Fitting a minibinder to a bacterial CBS domain-containing protein

How can a small protein cover a surface that mixes oily side chains with charged and polar groups that are costly to strip of water? This site on a bacterial CBS domain-containing protein poses that problem to an 86-residue minibinder.

Target sequence: MKTLHPFAIASNDRLQASALANQLNPYDNALEAMMDFSHSARMVISADMPAPDASALMQSEHSALHFVINARHEMLGIITQELLAPDNLLKLVDKAHQPSSWTVFDLMLPREQLQALAYDEVANASVADVLQSLRHSRENYFAVVDTQTHQIRGLLSLADISHRLNVGQLREDKGGNLLNILRQINTSHGLVQQIA

Starting binder: MISKEEFERRFEELMREFDEEFERKLREGASYYELWKVLMKYLRRLLELAELYEFAEEFKKRFKKRFRELAALMEAAEERRERARR

Computed backbone of the complex, before any changes:
């Protein structure tokens, strides 16, 4: 047993910068952009779950992503808030036929349409490299696979990365262009909070 | 498989029922999930109607416009609930 020595937090003790925001910069290591599956078994959802139930579940958990599994826990695809959003569902209006009952299986991005990057390659890349690859390939997602263990470690999302880069970019514009910063804040959400 | 006249009658009925059910559930304080199910119910009914008659782009646009309007009301109601809990 070792004696531990607690002390009071000093006035110059500061939060580590990475703990203050989910922002990204283009030169950050690409693993910072990965939605990491290793943090929660709750990142999986049954393919047989009715689509309305899946929407409710993801809303209540504030989750952005689930891996879709079957009864044998084999991964069949991914489901995200974007895939369940009302605007995305409207794409079904343009199609000829639909099942009478929709499940996660019907709305997911199938495994066969999901491309992957090797974990080691991502670990040696920048956020900018991943973003460029997503845009060039016109992919919205890459799975990240550990090729030594054959395990899916996480997901890289174009929408998530683009949002988190925008937050970082807003902070870089503070130098002599305060008006642009205020314009961006007012456009996004500043006005809504003042009307309470 | 059905006439244009019958399609138009069913489409107008669908739109009226969509509005009425959504508005009623919104007034009753239905959850995001319950309102989302109303959106899905009427989307499914439209697709079933499309199996019986190939309809013009103007009807697709009318449904999509209303669907988006009701989805926005659903999102606004959820935002008010989240603020009330803080």
């Amino acid at each position: 047993m070792k004696t531990l020595h607690p002390f009071a937090i000093a006035s110059n003790d500061r939060l580590q910068a990475s703990a203050l925001a989910n922002q990204l910069n283009p030169y950050d290591n690409a693993l910072e952009a990965m939605m990491d599956f290793s943090h929660s078994a709750r990142m999986v959802i049954s393919a047989d779950m009715p689509a309305p139930d899946a929407s409710a579940l993801m809303q209540s958990e504030h989750s952005a992503l689930h891996f879709v599994i079957n009864a044998r826990h084999e991964m069949l695809g991914i489901i995200t808030q974007e895939l369940l959003a009302p605007d995305n569902l409207l794409k079904l209006v343009d199609k000829a036929h639909q099942p009478s009952s929709w499940t996660v299986f019907d709305l997911m991005l199938p495994r066969e349409q999901l491309q992957a990057l090797a974990y080691d390659e991502v670990a040696n890349a920048s956020v900018a490299d991943v973003l460029q690859s997503l845009r060039h390939s016109r992919e919205n997602y890459f799975a990240v696979v550990d090729t030594q263990t054959h395990q899916i470690r996480g997901l890289l999302s174009l929408a998530d990365i683009s949002h988190r880069l925008n937050v970082g970019q807003l902070r870089e514009d503070k130098g002599g262009n305060l008006l642009n910063i205020l314009r961006q804040i007012n456009t996004s959400h500043g006005l809504v909070q003042q009307i309470a | 498989m059905i006439s244009k006249e019958e399609f138009e009658r069913r489409f107008e009925e669908l739109m009226r029922e969509f509005d009425e059910e959504f508005e009623r559930k919104l007034r009753e304080g239905a959850s995001y999930y319950e309102l989302w199910k109303v959106l899905m119910k009427y989307l499914r009914r439209l697709l079933e109607l499309a199996e019986l008659y190939e309809f013009a782009e103007e009807f697709k646009k009318r449904f999509k416009k209303r669907f988006r309007e009701l989805a926005a009301l659903m999102e606004a109601a959820e935002e008010r609930r989240e603020r009330a809990r803080r």

All structures and effects on binding here are computed estimates, not measurements. Each trial alters the current lead, initially the starting binder, and is compared with it. Residues belong to the binder unless marked as the target's.

1. Problem: Does Lys64→Tyr + Ala71→Ser make the binder stick better? Solution: No, predicted binding worsens. In the lead's helix 3, Lys64 lies against target Leu90 and Val93 and forms a salt bridge with target Asp94, while Ala71 touches target Pro86. The variant cannot be placed reliably. Losing the charge pair or adding polarity beside the proline could be responsible.

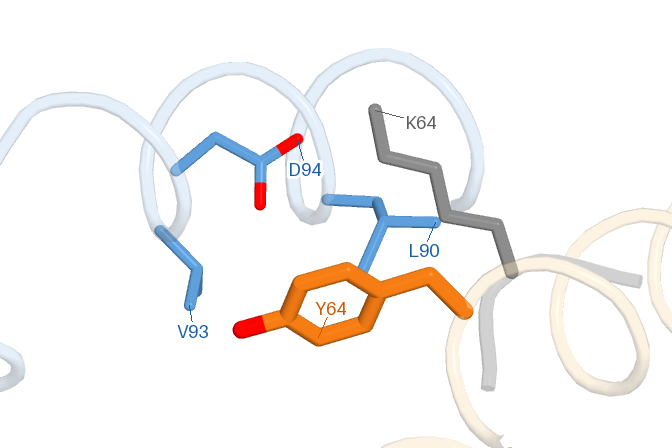
Lys64→Tyr, with the old side chain gray, the new one orange, and target Leu90, Val93 and Asp94 blue. In every panel, a dashed line is a polar contact in that particular model; a bond that most other predictions lack is treated as absent in the text.

2. Problem: Would discarding Tyr32→Phe + Tyr33→Arg mean missing a better binder? Solution: No, binding is expected to decline. On helix 2, Tyr32 meets target Gln59 and Tyr33 meets target Ala56. The variant has no trustworthy bound arrangement, and the effects of removing a hydroxyl and exchanging a ring for a charge cannot be separated.

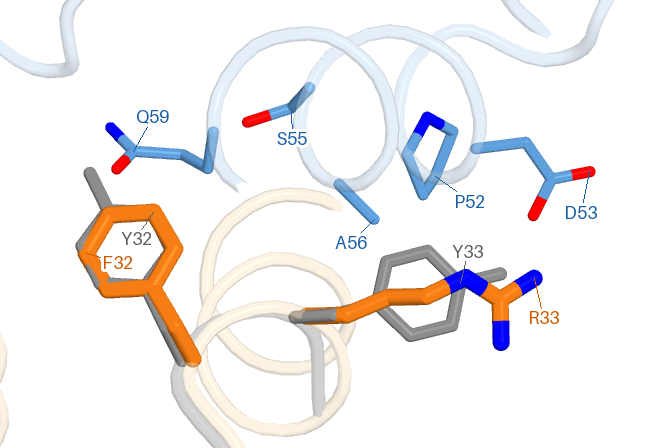
Tyr32→Phe + Tyr33→Arg overlaid on the earlier design's pose, with target Ala56 and Gln59.

3. Problem: What is Phe67→Asp likely to do to binding? Solution: It is predicted to diminish it. Phe67, on helix 3, covers target Pro86 and Leu90, and without it the binder's placement becomes uncertain. A short, charged carboxylate probably suits this nonpolar patch poorly.

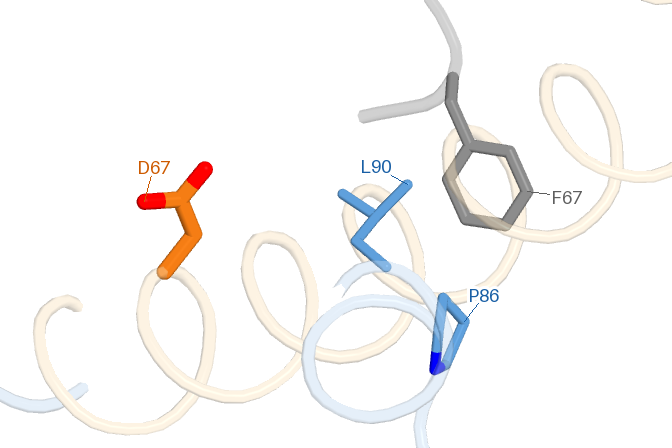
Phe67→Asp with target Pro86 and Leu90.

4. Problem: Is Leu43→Val likely to make the binder stickier? Solution: Yes, modelled binding improves, and this becomes the current lead. On helix 2, Leu43 touches target Leu89 and Trp102, whereas valine meets target Val93. Met40 gains target Leu92, Arg44 reaches target Gln98, and Lys60 hydrogen-bonds to the backbone of target Val93. The smaller side chain may let this particular interface settle differently.

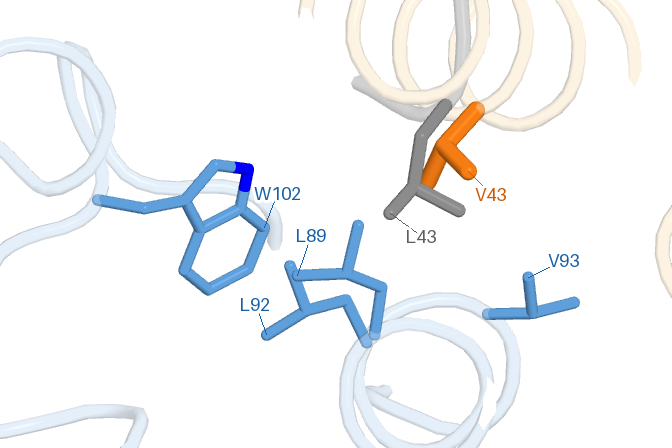
Leu43→Val with target Leu89, Leu92, Val93 and Trp102.

5. Problem: Does Tyr32→Gln + Trp36→Lys improve binding? Solution: No, predicted binding weakens. Trp36, on helix 2, fits against target Ala51, Pro52, Ser55 and Leu89 and hydrogen-bonds to the backbone of target Leu84. Lysine offers only a hydrogen bond to target Ser55, and Gln32 finds no lasting partner. Lost ring packing at either position could explain the decline.

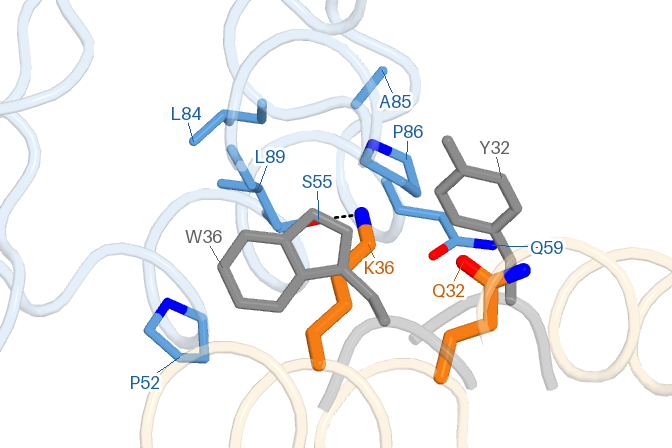
Tyr32→Gln + Trp36→Lys with target Pro52, Ser55, Gln59 and Leu89.

6. Problem: Would passing over Arg44→Tyr + Glu75→Leu forfeit a better binder? Solution: No, computed binding is about the same, so the lead stays. Tyr44 retains target Gln98, adds target Ser101 and Trp102, and hydrogen-bonds to the latter's backbone. Leu75 loses glutamate's glancing contact with target Ala85 and Pro86. Extra contacts need not bring a net gain.

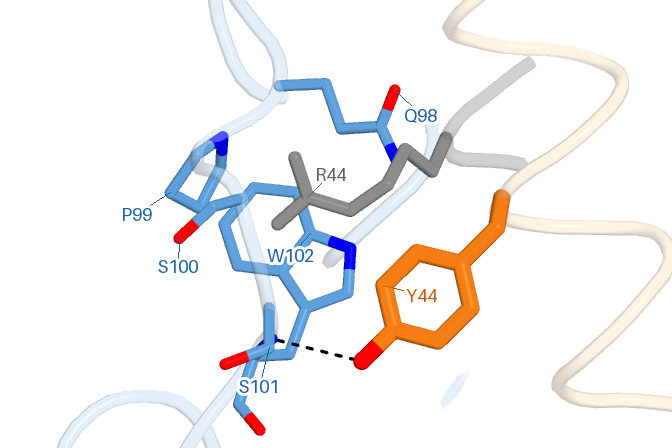
Arg44→Tyr with target Gln98, Ser101 and Trp102.

7. Problem: How is Trp36→Phe + Ala71→Tyr likely to affect binding? Solution: It is predicted to enhance it, and both substitutions carry forward. Phe36 keeps tryptophan's packing partners but gives up the hydrogen bond to the backbone of target Leu84. Tyr71 now bonds to that backbone and rests on target Pro86 and Leu89. Met40's backbone also gains a hydrogen bond to target Trp102. The rings appear to share the work, though neither can be credited alone.

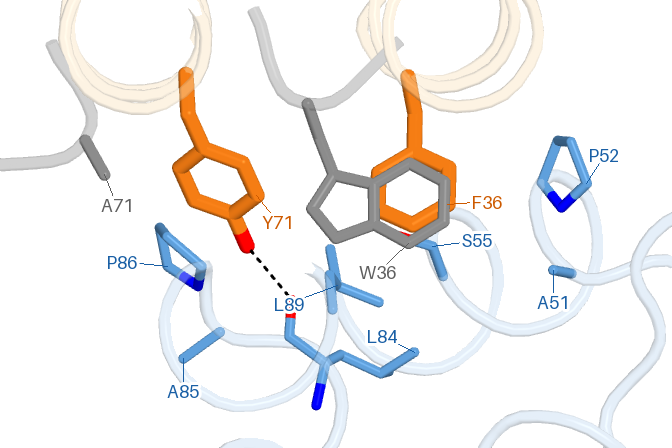
Trp36→Phe + Ala71→Tyr with target Pro52, Leu84, Pro86 and Leu89.

8. Problem: Is Phe36→Lys + Leu47→Ala likely to tighten binding? Solution: No, modelled binding is far weaker. Lys36 hydrogen-bonds to target Ser55 but loses target Ala51 and Leu89. On helix 2, Ala47 keeps target Gln98 but loses target Val93 and Trp102. Tyr71's hydrogen bond also disappears. Placing a charge in a largely nonpolar niche is a plausible cause, though not an isolated one.

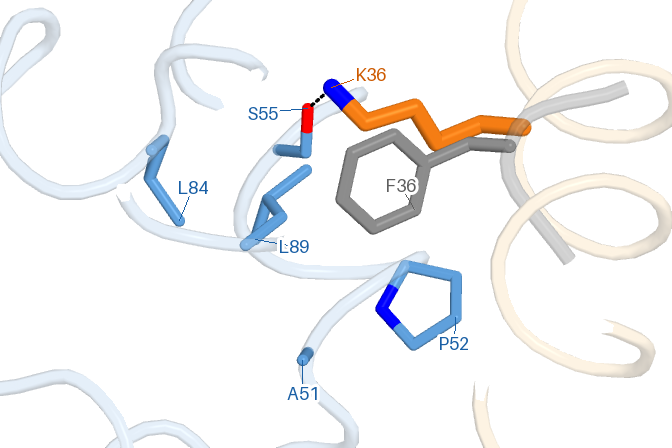
Phe36→Lys with target Ala51, Pro52, Ser55 and Leu89.

9. Problem: Does Lys64→Gln + Phe67→Tyr make the binder hold on better? Solution: No, predicted binding is much worse, with no dependable placement. Glutamine cannot replace Lys64's salt bridge to target Asp94, and tyrosine adds a hydroxyl to a ring that faces target Pro86, Leu89 and Leu90 in the lead. Either change could be costly.

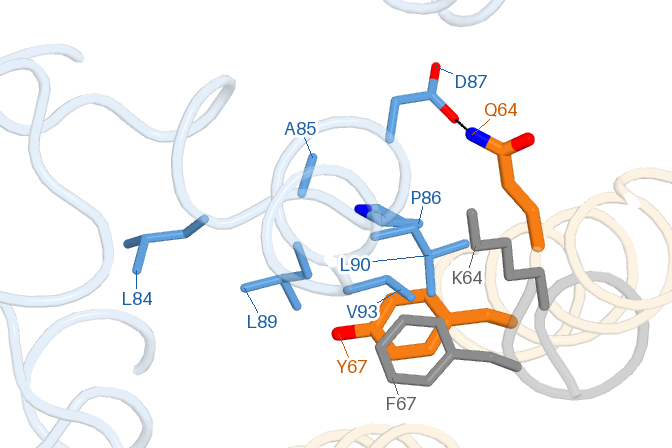
Lys64→Gln + Phe67→Tyr with target Pro86, Leu89, Leu90 and Val93.

10. Problem: Would dropping Leu47→Ala + Glu75→Met mean missing a better binder? Solution: Yes, it is expected to bind better and becomes the current lead. Ala47 keeps target Val93 and Gln98 while losing target Trp102. Met75, on helix 3, only grazes target Gln59, where glutamate has no steady partner. Elsewhere, Tyr32 gains a hydrogen bond to target Ser55 and contact with target Ala56, while Tyr71 loses target Leu89. The substituted residues' own contacts do not explain the gain, which may reflect a shift in fit.

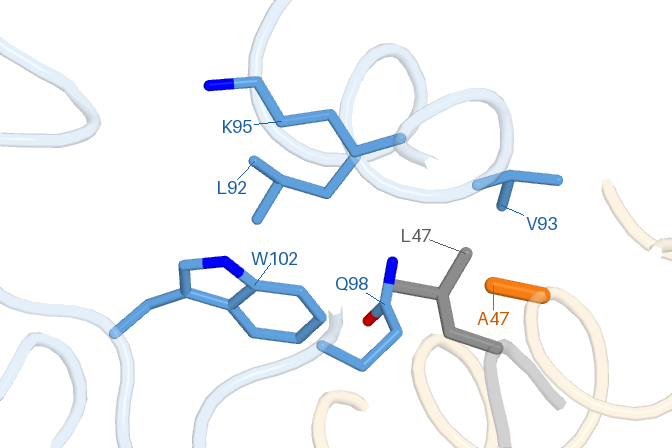
Leu47→Ala with target Val93, Gln98 and Trp102.

11. Problem: What is Phe36→Ile + Met40→Gln likely to do to binding? Solution: It is predicted to diminish it greatly. Ile36 no longer reaches target Ala51 or Leu89, position 40 trades target Leu89 and Trp102 for target Ala51 and Pro52, and Tyr71 loses its hydrogen bond. Isoleucine may lack the ring's reach, and polar glutamine may be a poor stand-in for methionine.

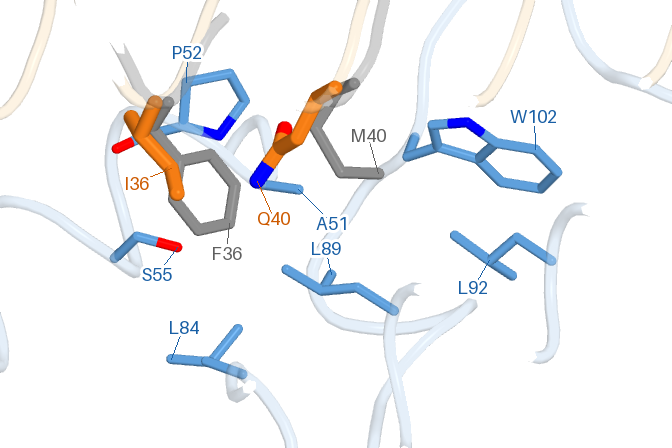
Phe36→Ile + Met40→Gln with target Ala51, Pro52, Leu89 and Trp102.

12. Problem: Is Phe36→Gln + Arg44→Tyr likely to make the binder stickier? Solution: No, it is modelled as far less sticky, and no reliable complex emerges. Since Tyr44 appears tolerated in trial 6, suspicion falls on replacing the ring beside target Ala51, Pro52 and Leu89 with a polar amide.

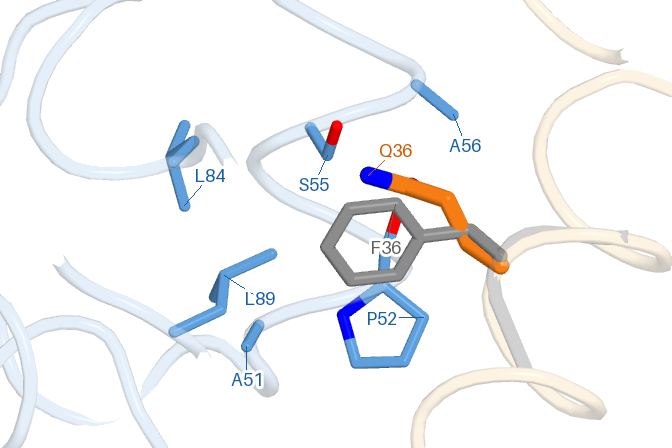
Phe36→Gln overlaid on the earlier design's pose, with target Ala51, Pro52, Ser55 and Leu89.

13. Problem: Does Glu51→Leu + Tyr71→Phe improve binding? Solution: No, predicted binding stays roughly level, and the lead is kept. Either residue at 51 touches target Ala96. Phe71 still lies against target Ala85 and Pro86 without the hydrogen bond to target Leu84, suggesting that the hydroxyl is dispensable here.

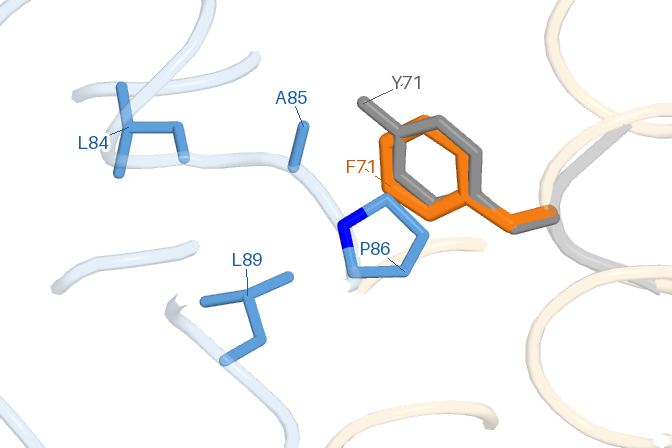
Tyr71→Phe with target Leu84, Ala85 and Pro86.

14. Problem: Would setting aside Tyr32→Glu forfeit a better binder? Solution: No, computed binding declines. Glutamate preserves the hydrogen bond to target Ser55 and contact with target Gln59, but loses the packing against target Ser55 and Ala56. Tyrosine's broad ring probably supplies something that the hydrogen bond alone cannot.

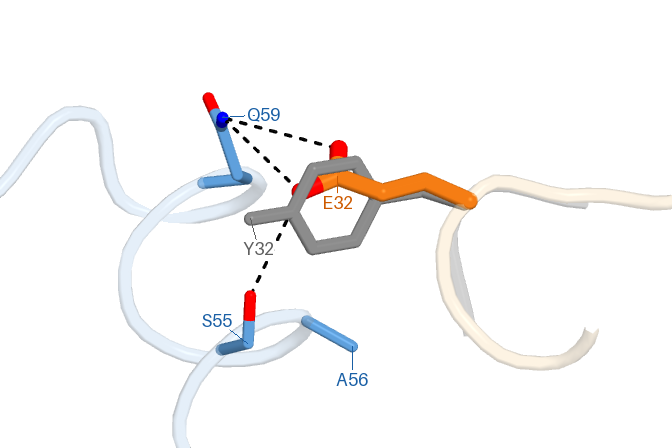
Tyr32→Glu with target Ser55, Ala56 and Gln59.

15. Problem: How is Arg44→Lys + Glu51→Pro likely to affect binding? Solution: Little change is predicted, so the lead stays. Lys44 exchanges contact with target Gln98 for a hydrogen bond to the backbone of target Pro99. Pro51 loses target Ala96, and Phe63 loses target Val93. The positions facing this target loop seem forgiving.

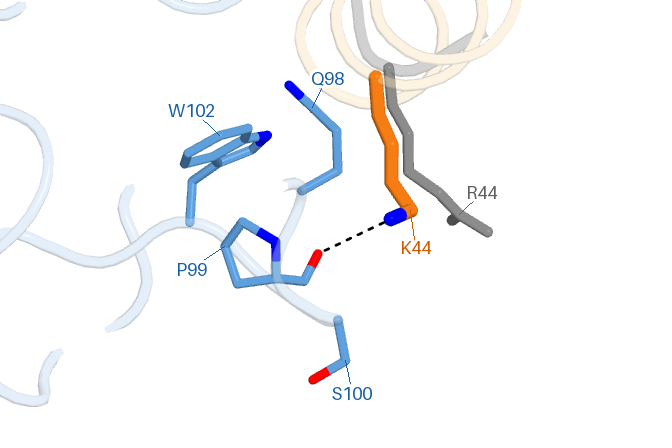
Arg44→Lys with target Gln98 and Pro99.

16. Problem: Is Val43→Leu + Tyr71→Trp likely to tighten binding? Solution: No, expected binding is essentially unchanged, and the lead stays. Leu43 keeps target Leu92 and Val93 and adds target Leu89, Leu90 and Trp102. Trp71 gains target Leu89 but lacks tyrosine's hydrogen bond, while Ala47 and Glu51 lose target Val93 and Ala96, respectively. Gains and losses may cancel, or valine's advantage in trial 4 may depend on its surroundings.

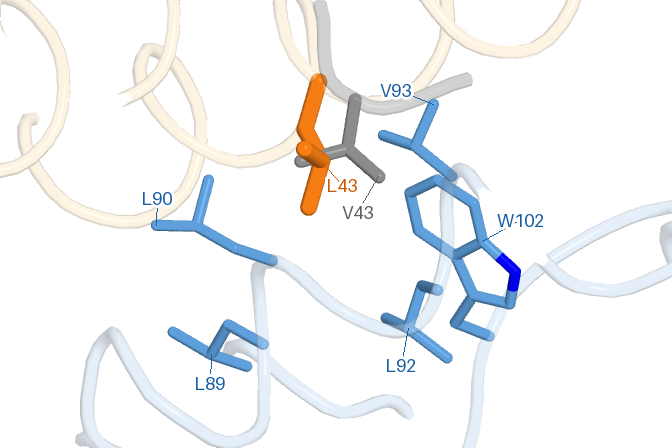
Val43→Leu with target Leu89, Leu90, Leu92, Val93 and Trp102.

The best design overall comes from trial 10. It carries Trp36→Phe + Leu43→Val + Leu47→Ala + Ala71→Tyr + Glu75→Met and is predicted to bind far better than the start, with a confidently modelled interface.

Final binder: MISKEEFERRFEELMREFDEEFERKLREGASYYELFKVLMKYVRRLAELAELYEFAEEFKKRFKKRFRELYALMMAAEERRERARR

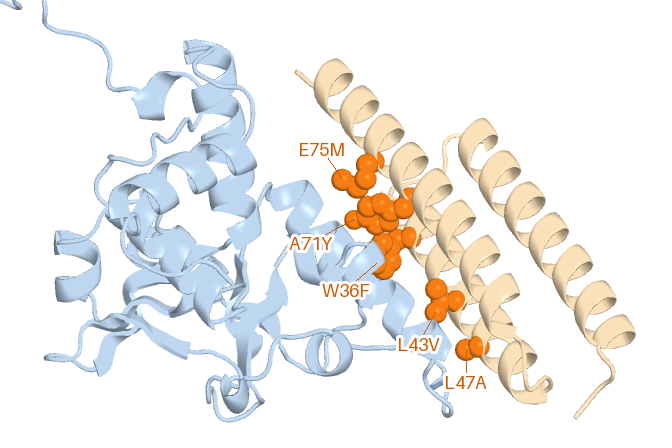
The final complex, with the target pale blue, the binder pale orange and side chains that differ from the start as orange spheres.

The predictions favor a nonpolar face across helices 2 and 3. Phe36 sits against target Ala51, Pro52 and Leu89, Met40 against target Leu89 and Trp102, Val43 against target Leu92 and Val93, and Phe67 against target Pro86, Leu89 and Leu90. Around these they favor tyrosine at 32, an aromatic ring at 71, and probably a positive charge at 64 opposite target Asp94. Positions 44 and 51 appear permissive. The predictions argue most directly against acidic replacements at 32 and 67. Paired substitutions also caution against losing the ring at 36, making 40 or 67 more polar, or neutralizing 64.